# A minibinder for the strand and helix surface of a Nonomuraea oxidoreductase

The target was an NAD(P)-dependent oxidoreductase from Nonomuraea, a member of the short-chain dehydrogenase/reductase (SDR) family, and the sequence used may represent just one domain. The binding site combined a β-strand and its flanking loops with one face of a nearby helix.

Target sequence: MTEAKTVALVTGANKGLGRETVRRLAGKGWQVFLAARDRGRGIEAADTLAGEGIEAEFVELDVTSDESVAAAVKAVAERVDRLDVLVNNAGVGGPLLDPADMDADTLPARCTR

Starting sequence of the 68-residue minibinder: SPLIHNFIVFKMKDGKIITFLFRGTVEDGEVEVRLVASTESDEEEEEAMRELLREVLEEAKNGYDFLN

This is the structural model for those sequences.
């Protein structure tokens, strides 16, 4: 049987590192969701990639909103039956975050997130 | 100034989620990606993701998206 594609979602993906991540993952033949908080910019980014021959599906996602996260999960689940990789591209240039602070917020204690 | 960027990667495997926190840095044109923490050891998945993210940073550093 045909092997299933790897399915990925990338946050903050309408520009910069997030968009480059989408481009490279899709270039490997993965099915990629381009997630962004701003619908207009996200759709524009997906259209730009499509013009380059890169297929990516836009999903509106604000990672700081539980409601937005729930809606995005539902939207993705309607299109695929699994998500293999989630890349949370949450960094900013020159972050002030300490790795210890990240442990408290970004890596739940051994699977609580 | 060096660029510091964190990637939180969730990977589904065997019905559970392995979470990786990678820290990427770009300093004087040099790219490094280090694993800061993970919820489970899996050297093959870790290495695959580190190399992928390293390639992303290399292209972004040199590509039009990073410069634009």
């Amino acid at each position: 049987m045909t092997e299933a594609k790897t399915v990925a979602l990338v946050t903050g993906a309408n520009k910069g590192l997030g968009r480059e991540t989408v481009r490279r993952l899709a270039g490997k033949g993965w099915q990629v969701f381009l997630a962004a908080r701003d619908r207009g910019r996200g759709i524009e980014a997906a259209d730009t990639l499509a013009g380059e021959g890169i297929e990516a599906e836009f999903v509106e996602l604000d990672v700081t909103s539980d409601e937005s996260v729930a809606a995005a999960v539902k939207a993705v689940a309607e299109r695929v039956d699994r998500l293999d990789v989630l890349v949370n591209n949450a960094g900013v240039g020159g972050p002030l975050l300490d790795p210890a602070d990240m442990d408290a917020d970004t890596l739940p204690a051994r699977c609580t997130r | 100034s060096p660029l510091i960027h964190n990637f939180i990667v969730f990977k589904m495997k065997d019905g559970k989620i392995i979470t990786f926190l990678f820290r990427g840095t770009v300093e004087d044109g040099e790219v490094e990606v280090r694993l800061v923490a993970s919820t489970e050891s899996d050297e093959e998945e870790e290495e695959a993701m580190r190399e992928l993210l390293r390639e992303v940073l290399e292209e972004a550093k040199n590509g039009y998206d990073f410069l634009n």

All structures and binding outcomes described here were computed, and none was checked by experiment.

In the starting model, the binder's first strand lay alongside the target's strand. Binder residues I8, F10 and M12 made backbone hydrogen bonds with target residues N88, L86 and D84, respectively, while binder H5 touched target L17 and hydrogen-bonded to target N89. The binder's helix covered the target's helix, with L52, V56 and L57 meeting a patch formed by target L17, T21, R24, L25 and K28. Binder E55 and E59 formed salt bridges with target R24.

Each candidate carried one substitution in the binder and was compared with the parent sequence, meaning the best design at that point.

## The binder's first and second strands

With F7H, the predicted affinity of the binder for the target fell. In the parent, this first-strand phenylalanine only grazed target T21, V87, N88 and N89. With the smaller, more polar histidine, the complex could not be modelled with confidence. The position may have needed a large, mostly nonpolar ring, although there were no reliable new contacts to confirm this.

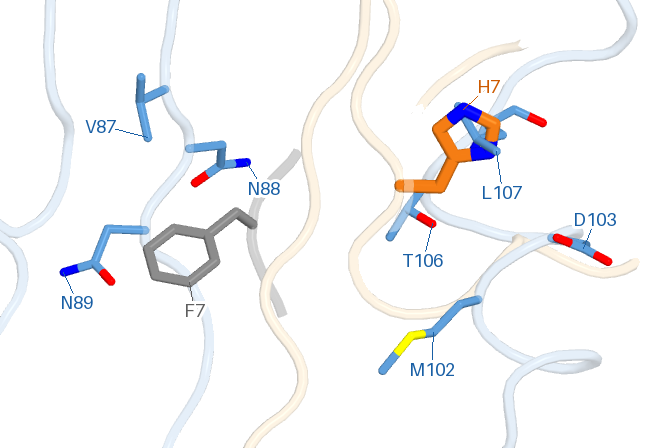
F7H is overlaid on the parent's pose near target V87, N88 and N89, with the old side chain in gray, the new one in orange and target residues in blue. Only one of the repeated predictions is pictured each time, with dashes for its possible hydrogen bonds; the description keeps to bonds found in a majority of the models.

The computed verdict on L21S was reduced binding. Binder L21, on the second strand, had no consistent contact with the target, yet serine left the binder without a dependable placement. Lost contacts therefore could not explain the result. One possibility was that the leucine supported the binder's own fold.

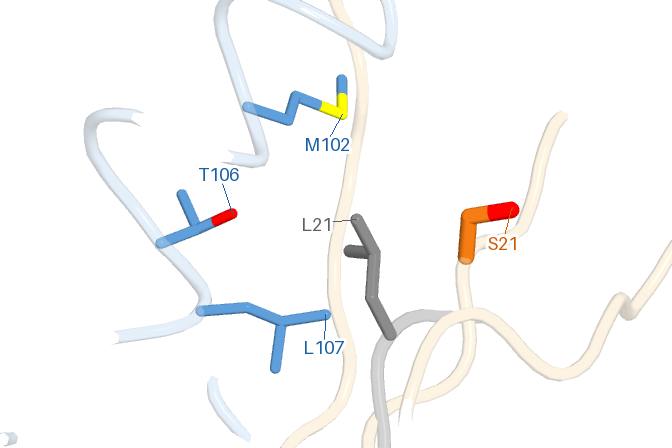
L21S is overlaid on the parent's pose, with target M102, T106 and L107.

In predicted binding, the L21Q variant was impaired. Glutamine is much closer to leucine in size than serine is, but it too gave no trustworthy arrangement of the complex. Since both a short and a long polar side chain fared worse, nonpolar character seemed to matter here. The parent kept L21.

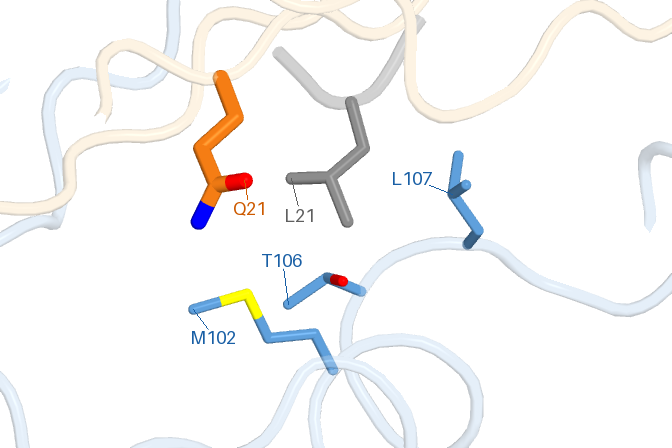
L21Q is overlaid on the parent's pose, with target M102, T106 and L107.

## The helix contact and peripheral positions

Once V56F was introduced, binding was expected to decrease relative to the parent sequence. The valine, on the binder's helix, had nestled against target T21 and R24, whereas the phenylalanine variant had no well-defined docking. Both residues are hydrophobic, so size or shape was the likelier cause: a rigid ring may not have fitted between the helices.

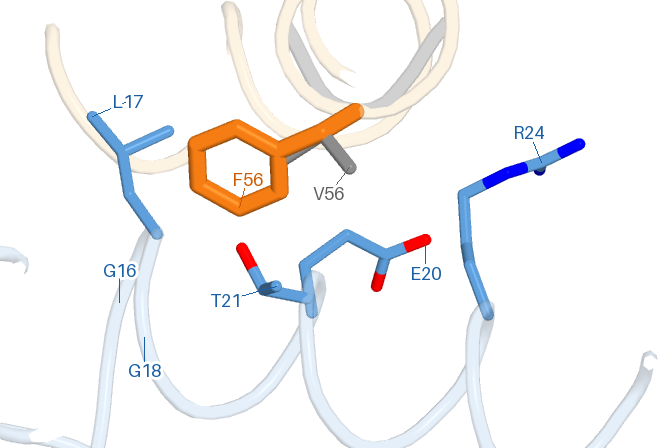
V56F is overlaid on the parent's pose, with target residues including L17, E20, T21 and R24.

The affinity prediction for F20W showed no real departure from the parent. Neither phenylalanine nor tryptophan at this second-strand position maintained contact with the target. The larger ring was tolerated but apparently had nothing to engage, and it was not adopted.

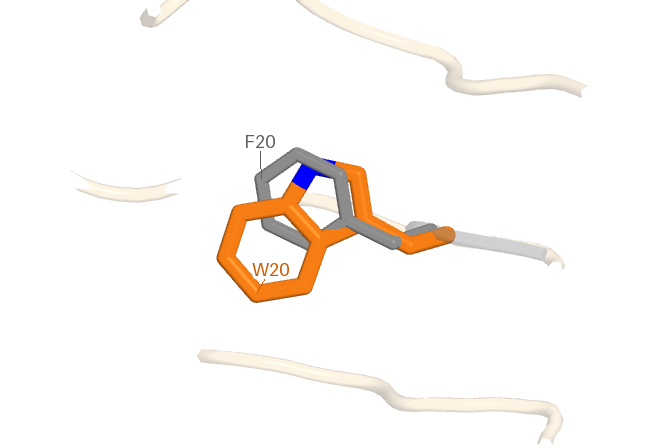
F20W is shown with the parent binder overlaid on the new pose, and no target residue is close enough to be drawn.

The effect of E55Q was to keep predicted affinity about the same. The glutamate on the binder's helix had formed a salt bridge with target R24, and the neutral glutamine instead hydrogen-bonded to that arginine and rested against it. The binder shifted, and its D65 no longer lay near the like-charged target E20. These changes may have made up for the lost salt bridge. The parent retained E55.

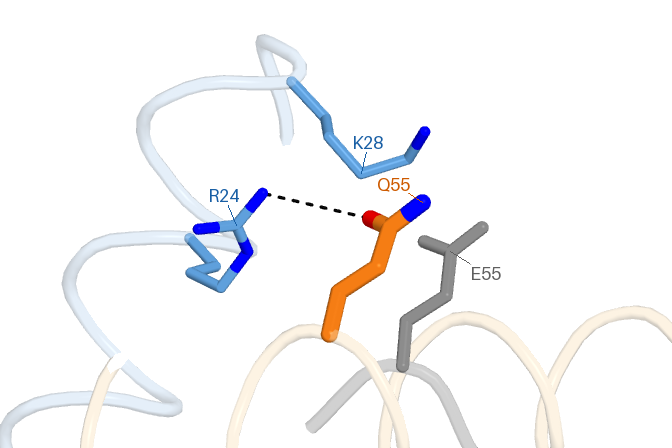
E55Q is shown with target R24 and K28.

With D65F, the modelled affinity stayed roughly where it was. Replacing this loop aspartate removed a negative charge close to target E20, but the phenylalanine found no lasting contact in the altered pose. Relieving that potential repulsion was evidently not enough, and the parent remained the starting design.

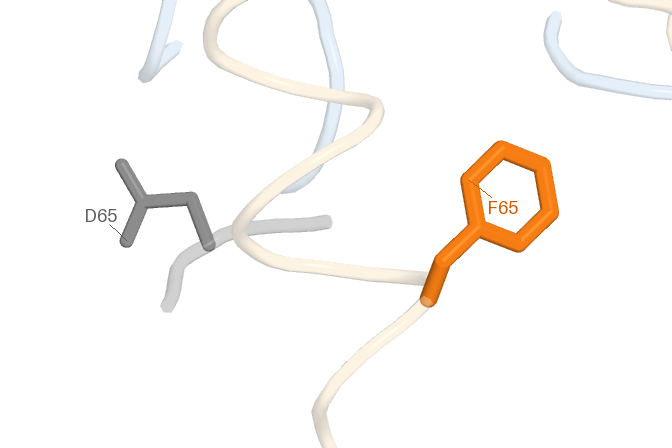
D65F is shown with the parent binder overlaid on the new pose, and no target residue is near enough to appear.

## The strand pairing and the salt bridge to R24

The computed verdict on I8T was improved binding. Threonine kept the backbone hydrogen bond that isoleucine had made with target N88. The binder settled differently, bringing its V56 against target L17 and taking its D65 away from target E20. Threonine is β-branched like isoleucine and suits a strand, but it is smaller and more polar, which may have allowed a closer fit elsewhere. This candidate became the parent sequence.

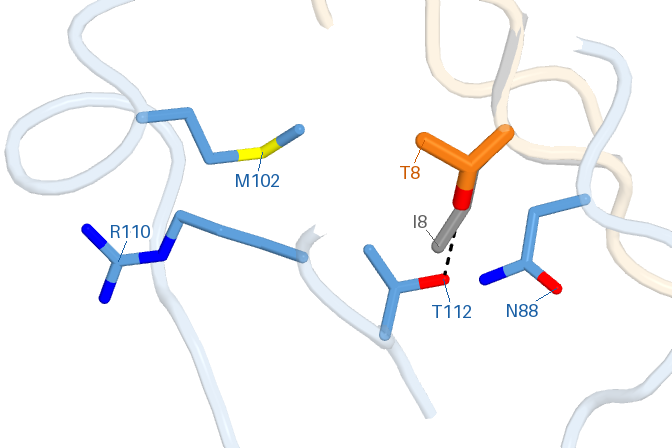
I8T is shown with the parent binder overlaid on the new pose, alongside target N88, M102, R110 and T112.

As for binding, the E55K variant was predicted to be impaired. The parent's glutamate both lay against target R24 and formed a salt bridge with it. In a shifted pose, lysine still touched the arginine, but the salt bridge was gone and a positive charge now faced another. Together with E55Q, this suggested that position 55 needed a side chain able to accept a hydrogen bond from R24, whether charged or neutral. The substitution was dropped.

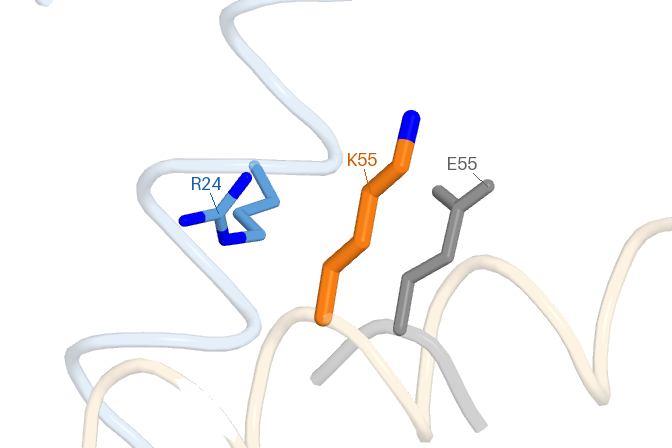
E55K is shown with target R24.

Once F10Y was introduced, binding was expected to increase relative to the parent sequence. Like phenylalanine, tyrosine made a backbone hydrogen bond with target L86 and leaned on that residue. The pose changed, but no new interaction was identified for the added hydroxyl, so the contacts did not explain the gain. F10Y was carried forward with I8T.

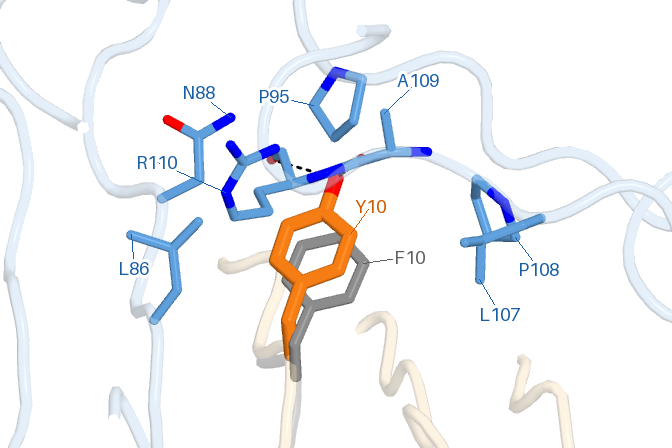
F10Y is shown with target residues including L86, N88, P95 and R110.

## The C-terminal loop and the strand side chains

The affinity prediction for Y64W was about level with the parent. The tyrosine, in the binder's C-terminal loop, had lain against target G16, while tryptophan only brushed target L17. As the binder moved, its F66 also lost contact with L17. That these losses cost so little suggested that the loop contributed only modestly. The parent kept Y64.

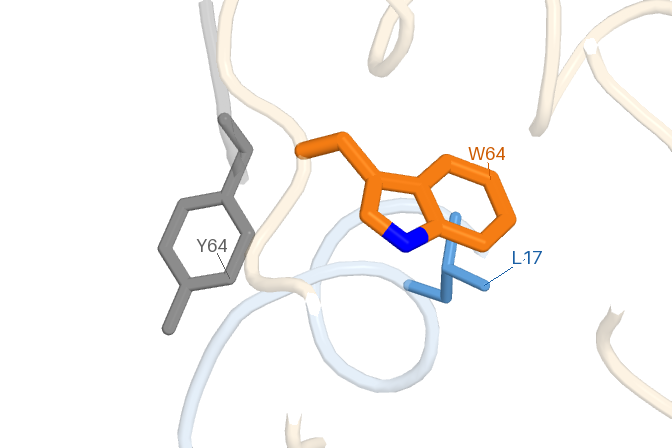
Y64W is shown with the parent binder overlaid on the new pose, beside target L17.

The effect of K11F was to raise predicted affinity. The first-strand lysine had touched target V85, and phenylalanine kept that contact while offering the valine a broad, uncharged surface. The binder also repositioned so that its L52 met target R24. A better hydrophobic match at V85, the new helix contact or both could have produced the gain. K11F joined I8T and F10Y in the parent sequence.

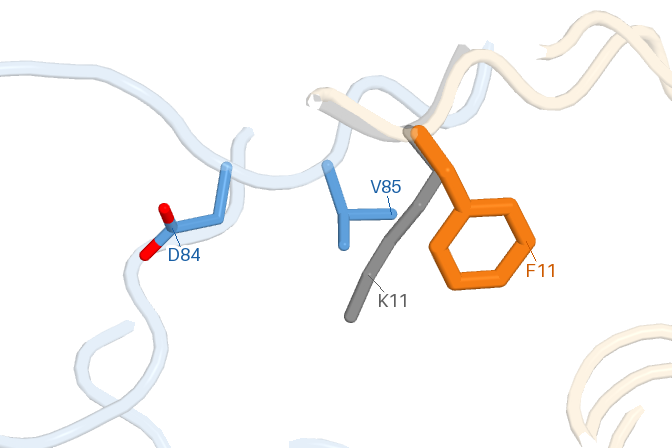
K11F is shown with target D84 and V85.

With F66L, the expected affinity remained much as it was. The loop phenylalanine had rested on target L17, and leucine reached both L17 and G16 in an adjusted pose. An aliphatic side chain thus seemed to serve as well as an aromatic one, and the added contact brought no clear benefit. F66 was retained.

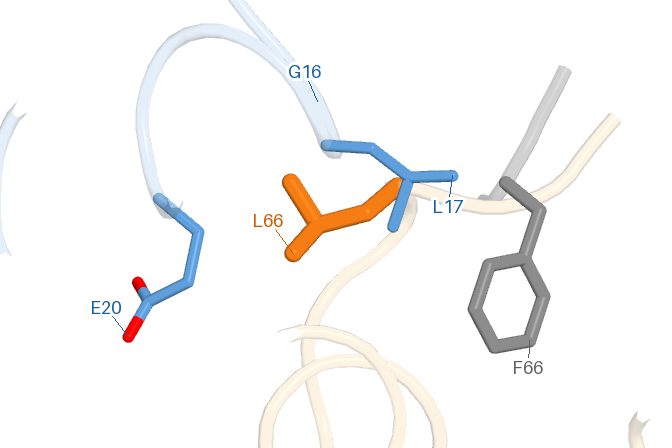
F66L is shown with the parent binder overlaid on the new pose, together with target G16, L17 and E20.

The computed verdict on T19S was essentially unchanged binding. This second-strand threonine had touched target M102. With serine, which lacks threonine's methyl group, the pose moved and no persistent contact remained. The M102 contact therefore appeared dispensable, and the parent stayed as it was.

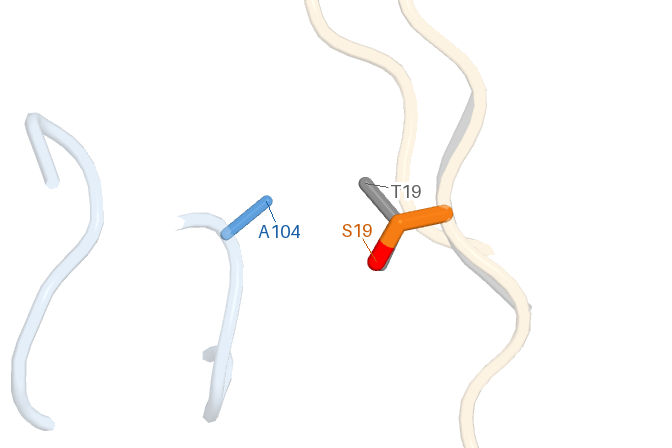
T19S is shown with the parent binder overlaid on the new pose, near target A104.

In modelled binding, the Y64F variant was about unchanged. In the current parent, the tyrosine only skimmed target R19, whereas phenylalanine settled against target G16 as the binder shifted. Along with Y64W, this indicated that the loop accepted different aromatic rings without a clear preference. The substitution was not kept.

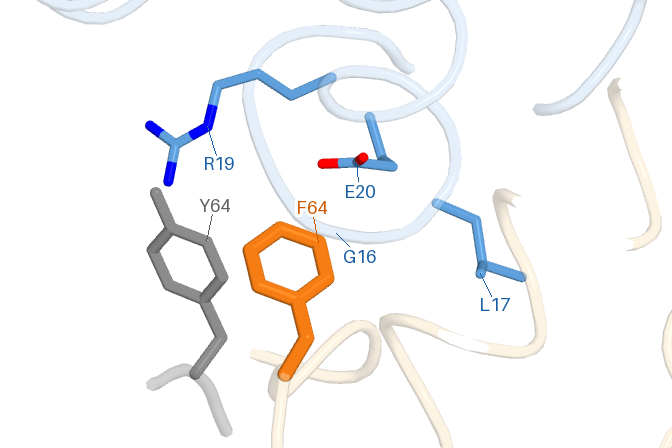
Y64F is shown with target G16, L17, R19 and E20.

Once F7W was introduced, binding was expected to increase relative to the parent sequence. In this parent, binder F7 lay against target L17. Tryptophan instead rested against target N89 and hydrogen-bonded to it. Its indole combines a broad nonpolar face with an NH donor, which plausibly suited the asparagine. Histidine can also donate a hydrogen bond but had fared worse, albeit in an earlier parent, so ring size probably mattered too. F7W was adopted.

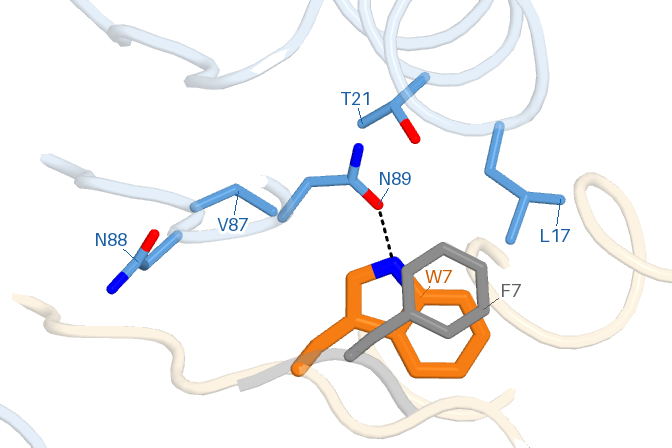
F7W is shown with target L17, T21, V87, N88 and N89.

## The interface as a whole

The best design combined F7W, I8T, F10Y and K11F, all on the binder's first strand. It was predicted to bind far better than the starting design, and its interface was modelled with confidence.

Final sequence: SPLIHNWTVYFMKDGKIITFLFRGTVEDGEVEVRLVASTESDEEEEEAMRELLREVLEEAKNGYDFLN

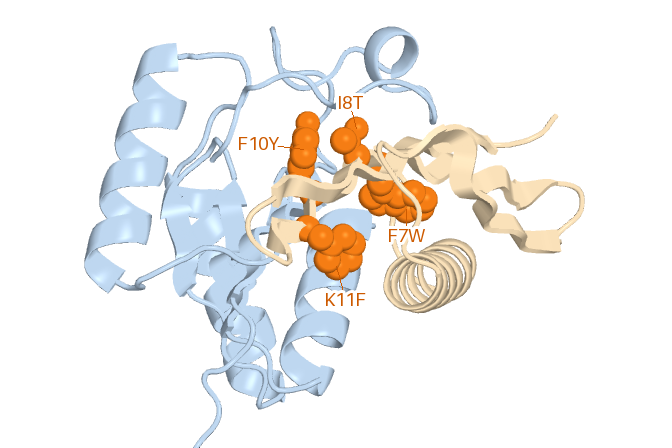
The whole final complex is shown with the target in pale blue, the binder in pale orange and the side chains that differ from the start as orange spheres.

The predictions favored a binder strand paired with target N88, L86 and D84 through the backbone of binder positions 8, 10 and 12. Along that strand, they preferred tryptophan at 7 for target N89, threonine at 8, tyrosine at 10 against target L86 and phenylalanine at 11 against target V85. Binder H5, which met target L17 and N89, and V9, which met target V87, completed this surface but were never varied.

On the helix, the favored design covered target L17, T21 and L25 with aliphatic side chains from binder L52, V56, L57 and A60, and paired binder E55 and E59 with target R24. Of these, only 55 and 56 were probed: the former accepted glutamate or glutamine, and the latter did better with compact valine. The substitutions tried at binder positions 19, 20 and 64 to 66 made little computed difference. The predictions argued against histidine at 7, a positive charge at 55, a bulky ring at 56 and polar replacements for binder L21, even though that leucine had shown no consistent contact with the target.